Engineer: The target is arthropod ubiquitin-related modifier 1 homolog: MGTPELKIILEFSAGAELLFGNIKRRELALDGNQKWTIANLLKWMHANILTERPELFLQGDTVRPGILVLINDTDWELLGELDYELQPNDNVLFISTLHGG

The starting nanobody is: QVQLVESGGGLVQAGGSLRLSCAASGFSSGPKVMAWYRQAPGKEREWVAAILLPDGDIKYADSVKGRFTISRDNAKNTVYLQMNSLKPEDTAVYYCYVYSYSDYWGQGTQVTVSA

Structure prediction before any mutation:
């Protein structure tokens, strides 16, 4: 039967959605046989859904300074940032005005 | 109806201080993020400071750390930006931003810092 899935929700706000095909909310089904951290998620997003100007979203292995990241309404800094391990149905919100405003 | 009303902008000499206010009303749920952004002429709007609710975590852009303080009046849904040690580079229109399942922006207040 099918591969286990890790289902998560990405949300983009303040104009960040313009870098992602103007889609504000995106449900993902990630490979459930793999450990997913925010770091791995950002690499996956870069490869799969970041359709425009990746330098406006990413700097090195993380988001650009000034992009706010909330995981289930909690500042990702309190949860380990890049090292946070995604859980089923996590909501990851990126707030950036790089093109929105 | 959601409304964001900024106030407190003006002209100030370098080294001076200003305090911006943003009164937020009309939200059916409490805000998740309250923040200040600014836009200088010919530049992109940039993030300045934020309060990330419900934990109340506070963040600043590197360019304003130690000079600006964001705060919130819990009783009034009002967010403030205390701007100290102002520099000409801080000249911009300052915008209040609130996220509560949608984006909400104020109309902006001008801050001008003369040399």

How does it sit?

Analyst: Every structure and binding verdict here comes from prediction, not measurement. With each chain numbered sequentially, binder Val33, Trp47, Leu52, Tyr97 and Tyr99 cover a hydrophobic target patch of Leu68, Leu70, Leu93 and Ile95. Binder Lys32 and Lys59 pair with target acids alongside it.

Engineer: Take Asp57 to Thr and Tyr97 to Phe. Asp57 lies near target Asp75 and Glu77; Tyr97 hydrogen-bonds to target Ser13 and touches Ala14 and Ile95. Better, worse or tied?

Analyst: Better, by prediction, making this the baseline. Thr57 touches Asp75 without a negative charge, and Phe97 keeps its packing but loses the hydrogen bond. Reduced repulsion may explain the gain, though neither substitution is isolated.

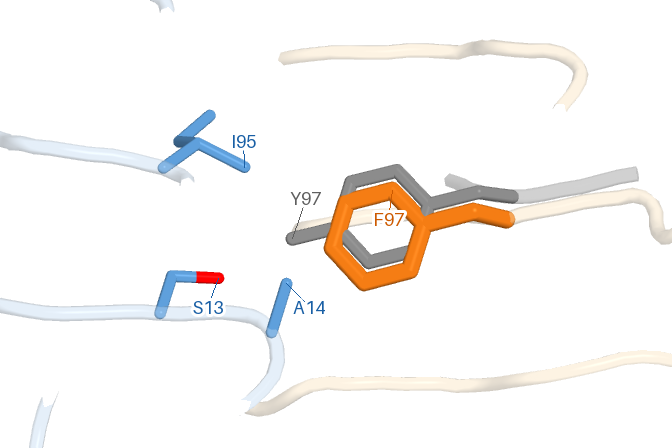
Tyr97 to Phe beside Ser13, Ala14 and Ile95, with the old side chain gray, the new orange and target residues blue. Only one of the repeated predictions is pictured each time, with dashes for its possible hydrogen bonds; some don't hold up in repeat predictions, and the text doesn't count them.

Engineer: Do Lys32 to His and Lys59 to Thr damage binding? The first lysine pairs with target Asp73, the second with Asp75 and Glu77.

Analyst: They do; predicted binding suffers greatly, and no reliable pose emerges. Losing both positive charges probably removes anchors to this acidic edge.

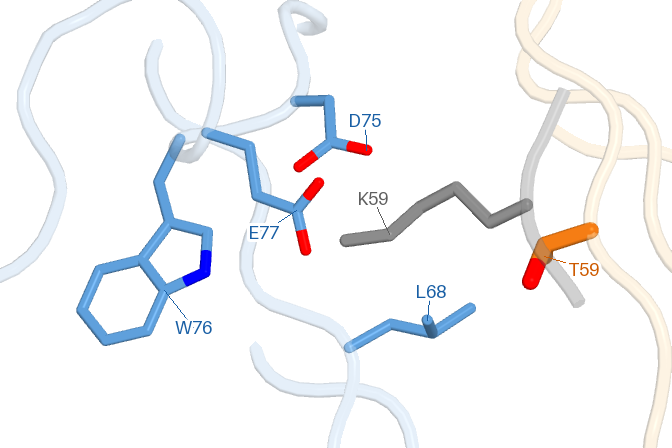
Lys59 to Thr beside target Leu68, Asp75 and Glu77.

Engineer: What do you expect from Ala50 to Phe and Leu52 to Trp? Ala50 grazes target Leu68; Leu52 contacts Leu70 and Asp75.

Analyst: Binding is likely much impaired. Both rings reach Leu68, while binder Lys59 loses it and framework contacts rearrange, suggesting crowding.

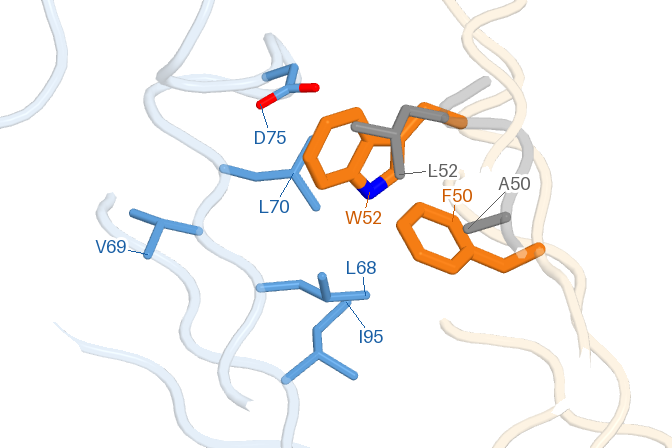
Ala50 to Phe and Leu52 to Trp beside target Leu68, Leu70 and Asp75.

Engineer: Pro54 to Ala with Phe97 to Val: good idea or bad? Pro54 touches target Asp73; Phe97 rests against Ala14 and Ile95.

Analyst: Bad; modelled binding drops sharply. Ala54 retains Asp73, but Val97 makes no lasting contact and the pose shifts. Valine may be too short to replace the ring.

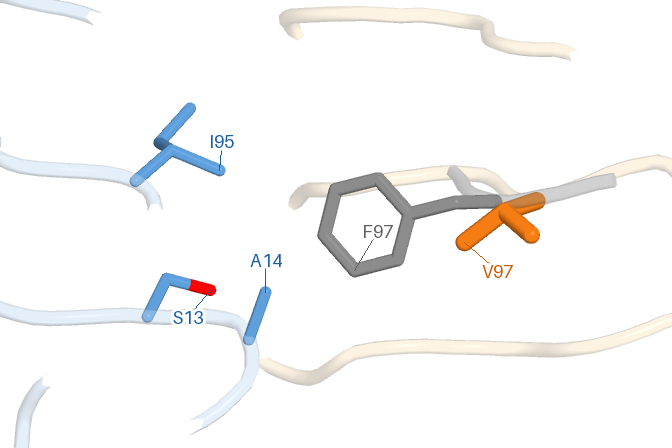
Phe97 to Val beside target Ser13, Ala14 and Ile95.

Engineer: Classify the effect on binding of Lys32 to Arg and Pro54 to Arg. Both old residues contact target Asp73.

Analyst: Increased, in the prediction, and both substitutions join the baseline. Arg32 forms salt bridges with target Glu11 and Asp73, while Arg54 touches Asp73 and hydrogen-bonds to the Asn72 backbone. Arginine's long reach and broad charged tip plausibly suit these acids.

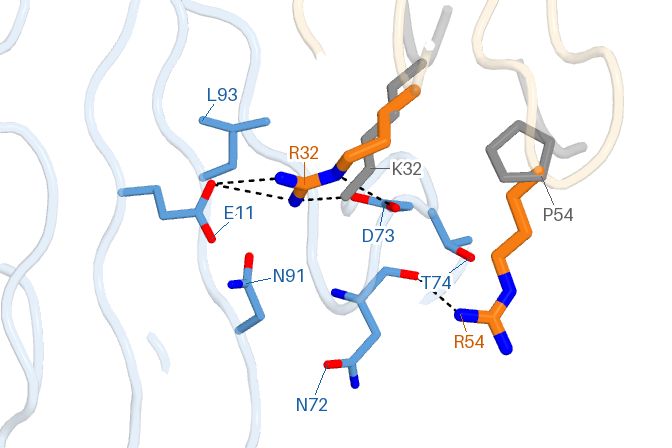
Lys32 to Arg and Pro54 to Arg beside target Glu11, Asn72 and Asp73.

Engineer: How would you tag Val33 to Tyr with Tyr99 to Leu? Val33 touches target Ile95; Tyr99 hydrogen-bonds to Glu11 and contacts Ser13 and Leu93.

Analyst: A predicted tie, so the baseline stays. Tyr33 adds target Leu68, while Leu99 keeps the packing without the hydrogen bond. Gains and losses may cancel.

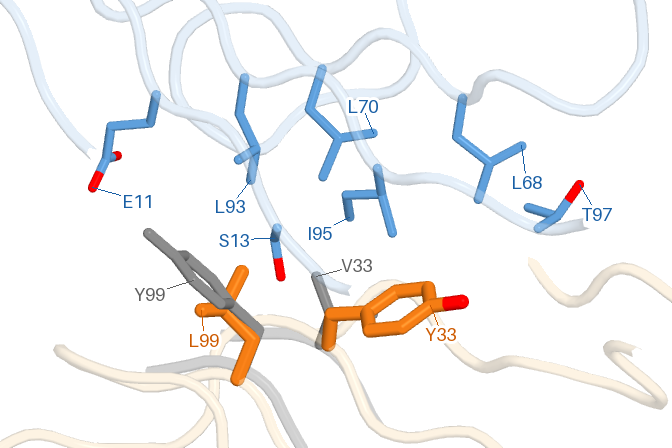
Val33 to Tyr and Tyr99 to Leu beside target Glu11, Leu68, Leu93 and Ile95.

Engineer: Does Tyr99 to Leu hurt alongside Asp103 to Glu? Asp103 hydrogen-bonds to target Ser13 and the Ala14 backbone, close to Glu17.

Analyst: It doesn't; computed binding is about level, and neither is kept. Glu103 retains both hydrogen bonds and reaches target Lys24. Leu99 holds only Leu93, so hydrophobic contact there may suffice.

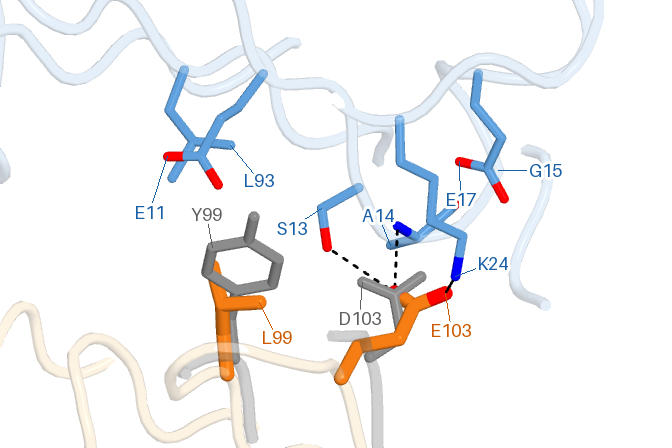
Tyr99 to Leu and Asp103 to Glu beside target Ser13, Lys24 and Leu93.

Engineer: What about Leu52 to Ile, Phe97 to Tyr, Ser102 to Asp and Asp103 to Glu? Leu52 touches target Leu70 and Asp75, Phe97 touches Ala14, Ser102 has no regular partner, and Asp103 bonds to Ser13 and Ala14.

Analyst: Binding is likely improved, and all four enter the baseline. Ile52 and Glu103 largely preserve their contacts. Tyr97 regains Ser13 and Ile95, and Asp102 forms a salt bridge with target Lys24. These additions may help, but credit cannot be divided.

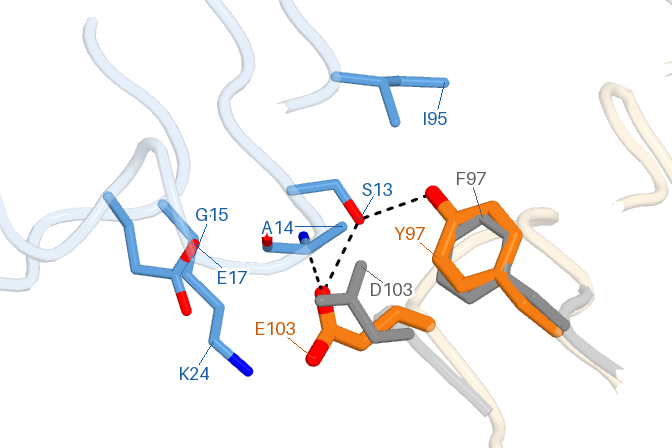
Phe97 to Tyr and Asp103 to Glu beside target Ser13, Ala14 and Ile95.

Engineer: Are Arg32 to Lys, Asp55 to Glu, Thr57 to Ser and Asp102 to Gly a good idea? Arg32 bridges target Glu11 and Asp73, Asp55 contacts Thr74, Asp75 and Leu78, Thr57 touches Asp75, and Asp102 pairs with Lys24.

Analyst: No; predicted affinity falls. Lys32 misses Glu11, and Glu55 brings its charge near Asp75, which Ser57 still touches. Gly102 loses Lys24, although binder Glu103 picks it up. Poorer charge matching is a plausible cause.

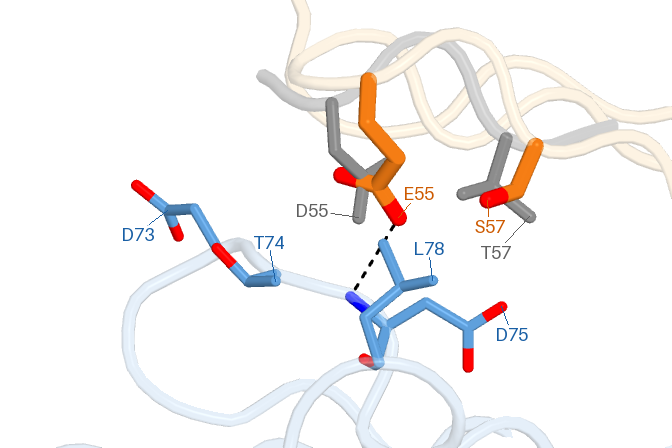
Asp55 to Glu and Thr57 to Ser beside target Thr74, Asp75 and Leu78.

Engineer: Classify Arg32 to Lys, Arg54 to Gly, Tyr99 to Gly and Asp102 to Phe. Both arginines contact target Asp73, Tyr99 covers Glu11, Ser13 and Leu93, and Asp102 holds Lys24.

Analyst: Modelled binding is greatly decreased. Lys32 keeps only Asp73, Gly54 scarcely reaches it, and Gly99 and Phe102 have no stable partners. Losing packing and salt bridges together probably explains it.

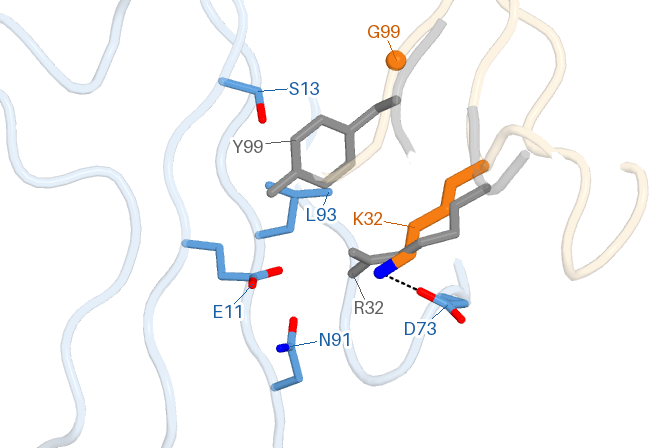
Arg32 to Lys and Tyr99 to Gly beside target Glu11, Asp73 and Leu93.

Engineer: Better, worse or tied for Leu53 to Val, Arg54 to Lys, Tyr101 to Ser and Glu103 to Asp? Leu53 and Tyr101 lack steady partners; Arg54 touches target Asp73, and Glu103 bonds to Ser13 and Ala14.

Analyst: Worse, as predicted. Val53 and Ser101 remain unengaged, and Lys54 adds a bond to the target's Asn72 backbone. Asp103 loses the Ser13 hydrogen bond but gains Lys24. The contacts don't clearly explain the decline.

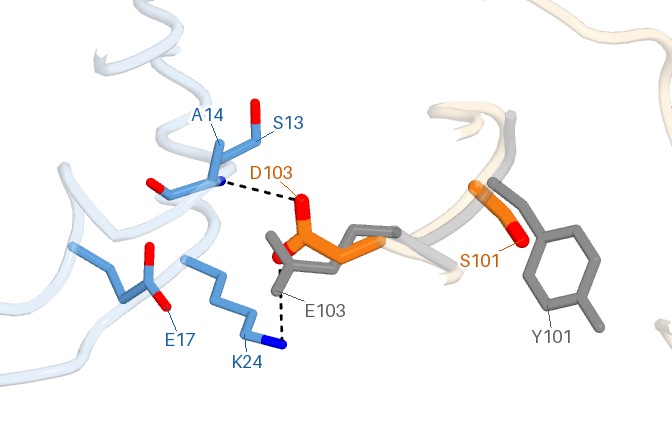
Tyr101 to Ser and Glu103 to Asp with target Ser13, Ala14 and Lys24.

Engineer: Do Arg54 to Leu, Lys59 to Arg, Tyr97 to Ile and Glu103 to Trp damage binding? Arg54 and Lys59 face the target's acids; Tyr97 and Glu103 both engage Ser13 and Ala14.

Analyst: They do, severely, in the prediction. No dependable pose forms, so blame is uncertain, but two hydrogen-bonding side chains give way to hydrophobic ones around Ser13.

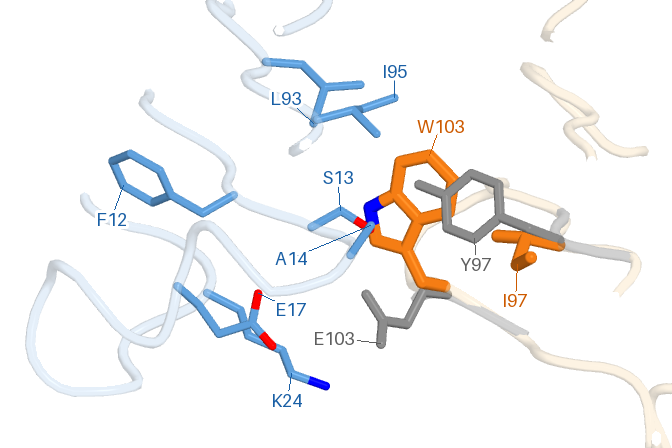
Tyr97 to Ile and Glu103 to Trp, overlaid on the baseline pose beside target Ser13, Ala14 and Ile95.

Engineer: What is expected of Arg32 to Tyr, Arg54 to Leu, Tyr97 to Lys and Glu103 to Phe? These positions contact target Asp73 and the Ser13 region.

Analyst: Binding is likely far weaker, again without a trustworthy pose. Asp73 would lose both positive neighbors, and Lys97 would put a charge against hydrophobic Ala14 and Ile95.

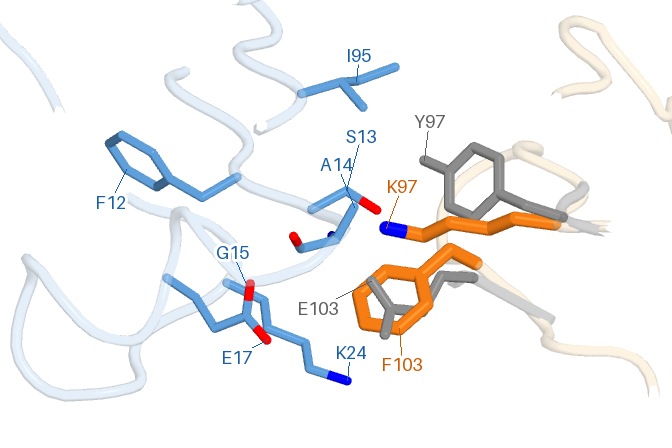
Tyr97 to Lys and Glu103 to Phe, overlaid on the baseline pose beside target Ser13, Ala14 and Ile95.

Engineer: Arg32 to Tyr with Tyr97 to Trp: good or bad? Arg32 pairs with target Glu11 and Asp73; Tyr97 touches Ser13, Ala14 and Ile95.

Analyst: Bad; computed affinity falls steeply. Tyr32 touches Asp73 without either salt bridge. Trp97 keeps its packing, but both it and binder Glu103 lose hydrogen bonds to Ser13. Since Phe97 is tolerated, lost charge or excess bulk seems likelier than the missing hydroxyl.

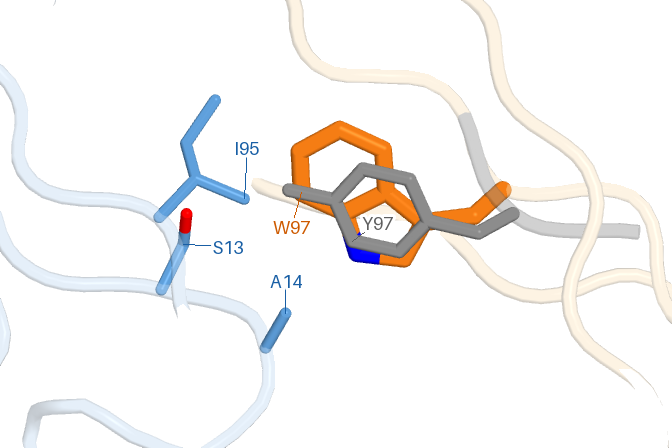
Tyr97 to Trp beside target Ser13, Ala14 and Ile95.

Engineer: Classify Arg32 to Asp with Tyr97 to Lys, replacing that same salt-bridging arginine and packed ring.

Analyst: Predicted binding is greatly decreased, with no convincing pose. Asp32 would probably repel target Glu11 and Asp73, while Lys97 removes the aromatic packing.

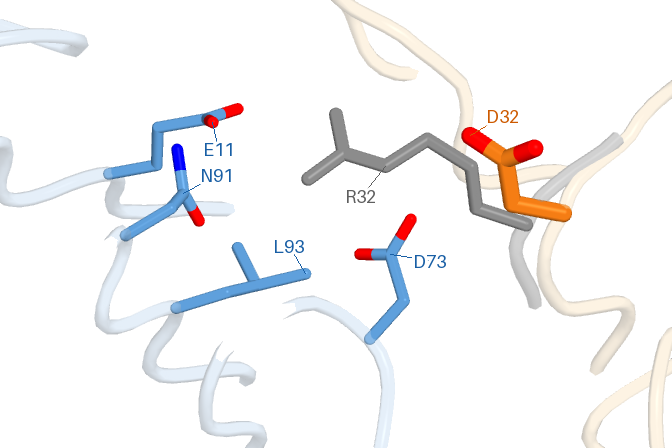
Arg32 to Asp, overlaid on the baseline pose beside target Glu11 and Asp73.

Engineer: How would you tag Arg32 to Lys with Arg54 to Asn? Both arginines touch target Asp73, and Arg32 also reaches Glu11.

Analyst: Worse, by prediction. Asn54 keeps Asp73 and hydrogen-bonds to target Thr74, but Lys32 misses Glu11. The new bond apparently cannot offset the lost salt bridge and positive charge.

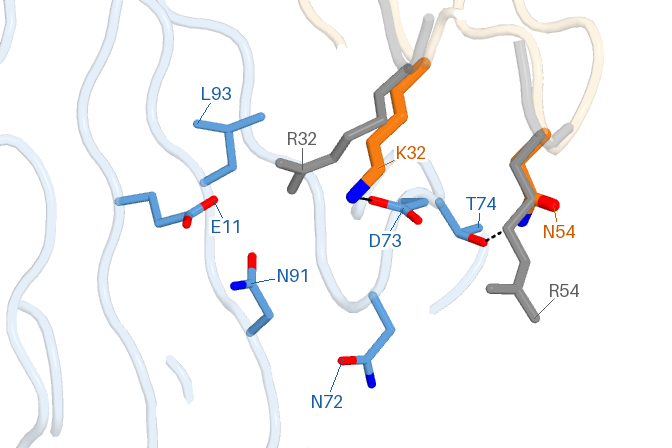
Arg32 to Lys and Arg54 to Asn beside target Glu11, Asp73 and Thr74.

Engineer: Which design comes out best?

Analyst: The baseline carrying Arg32, Ile52, Arg54, Thr57, Asp102 and Glu103, with Tyr97 restored. It has a confidently modelled interface and far better predicted binding than the start: QVQLVESGGGLVQAGGSLRLSCAASGFSSGPRVMAWYRQAPGKEREWVAAIILRDGTIKYADSVKGRFTISRDNAKNTVYLQMNSLKPEDTAVYYCYVYSYDEYWGQGTQVTVSA

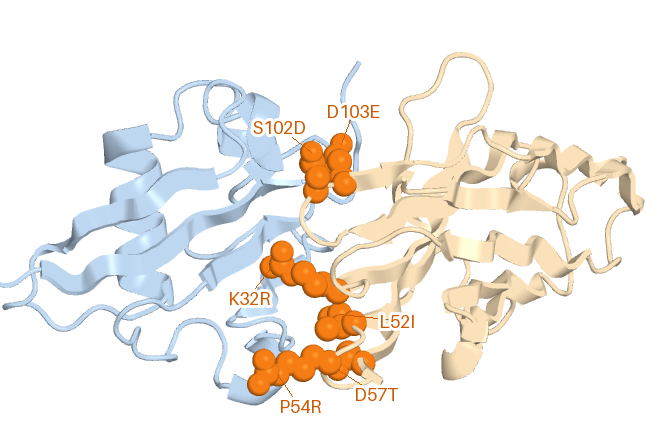
The final complex, with the target pale blue, the binder pale orange and side chains differing from the start as orange spheres.

Engineer: What does this target want?

Analyst: The predictions favor hydrophobic packing bordered by matched charges, though substitutions come in groups, so individual preferences are inferred. Facing target Glu11, Asp73, Asp75 and Glu77, they favor arginine at binder positions 32 and 54, lysine at 59 and a neutral threonine at 57. The hydrophobic patch suits leucine or isoleucine at binder 52, tyrosine or phenylalanine at 97, and tyrosine or leucine at 99. Acids at binder 102 and 103 complement target Lys24 and the hydrogen-bond donors of Ser13 and Ala14. Avoid removing or reversing the positive charges, putting large rings at both 50 and 52, shrinking 97 or 99 drastically, or placing a charge at 97.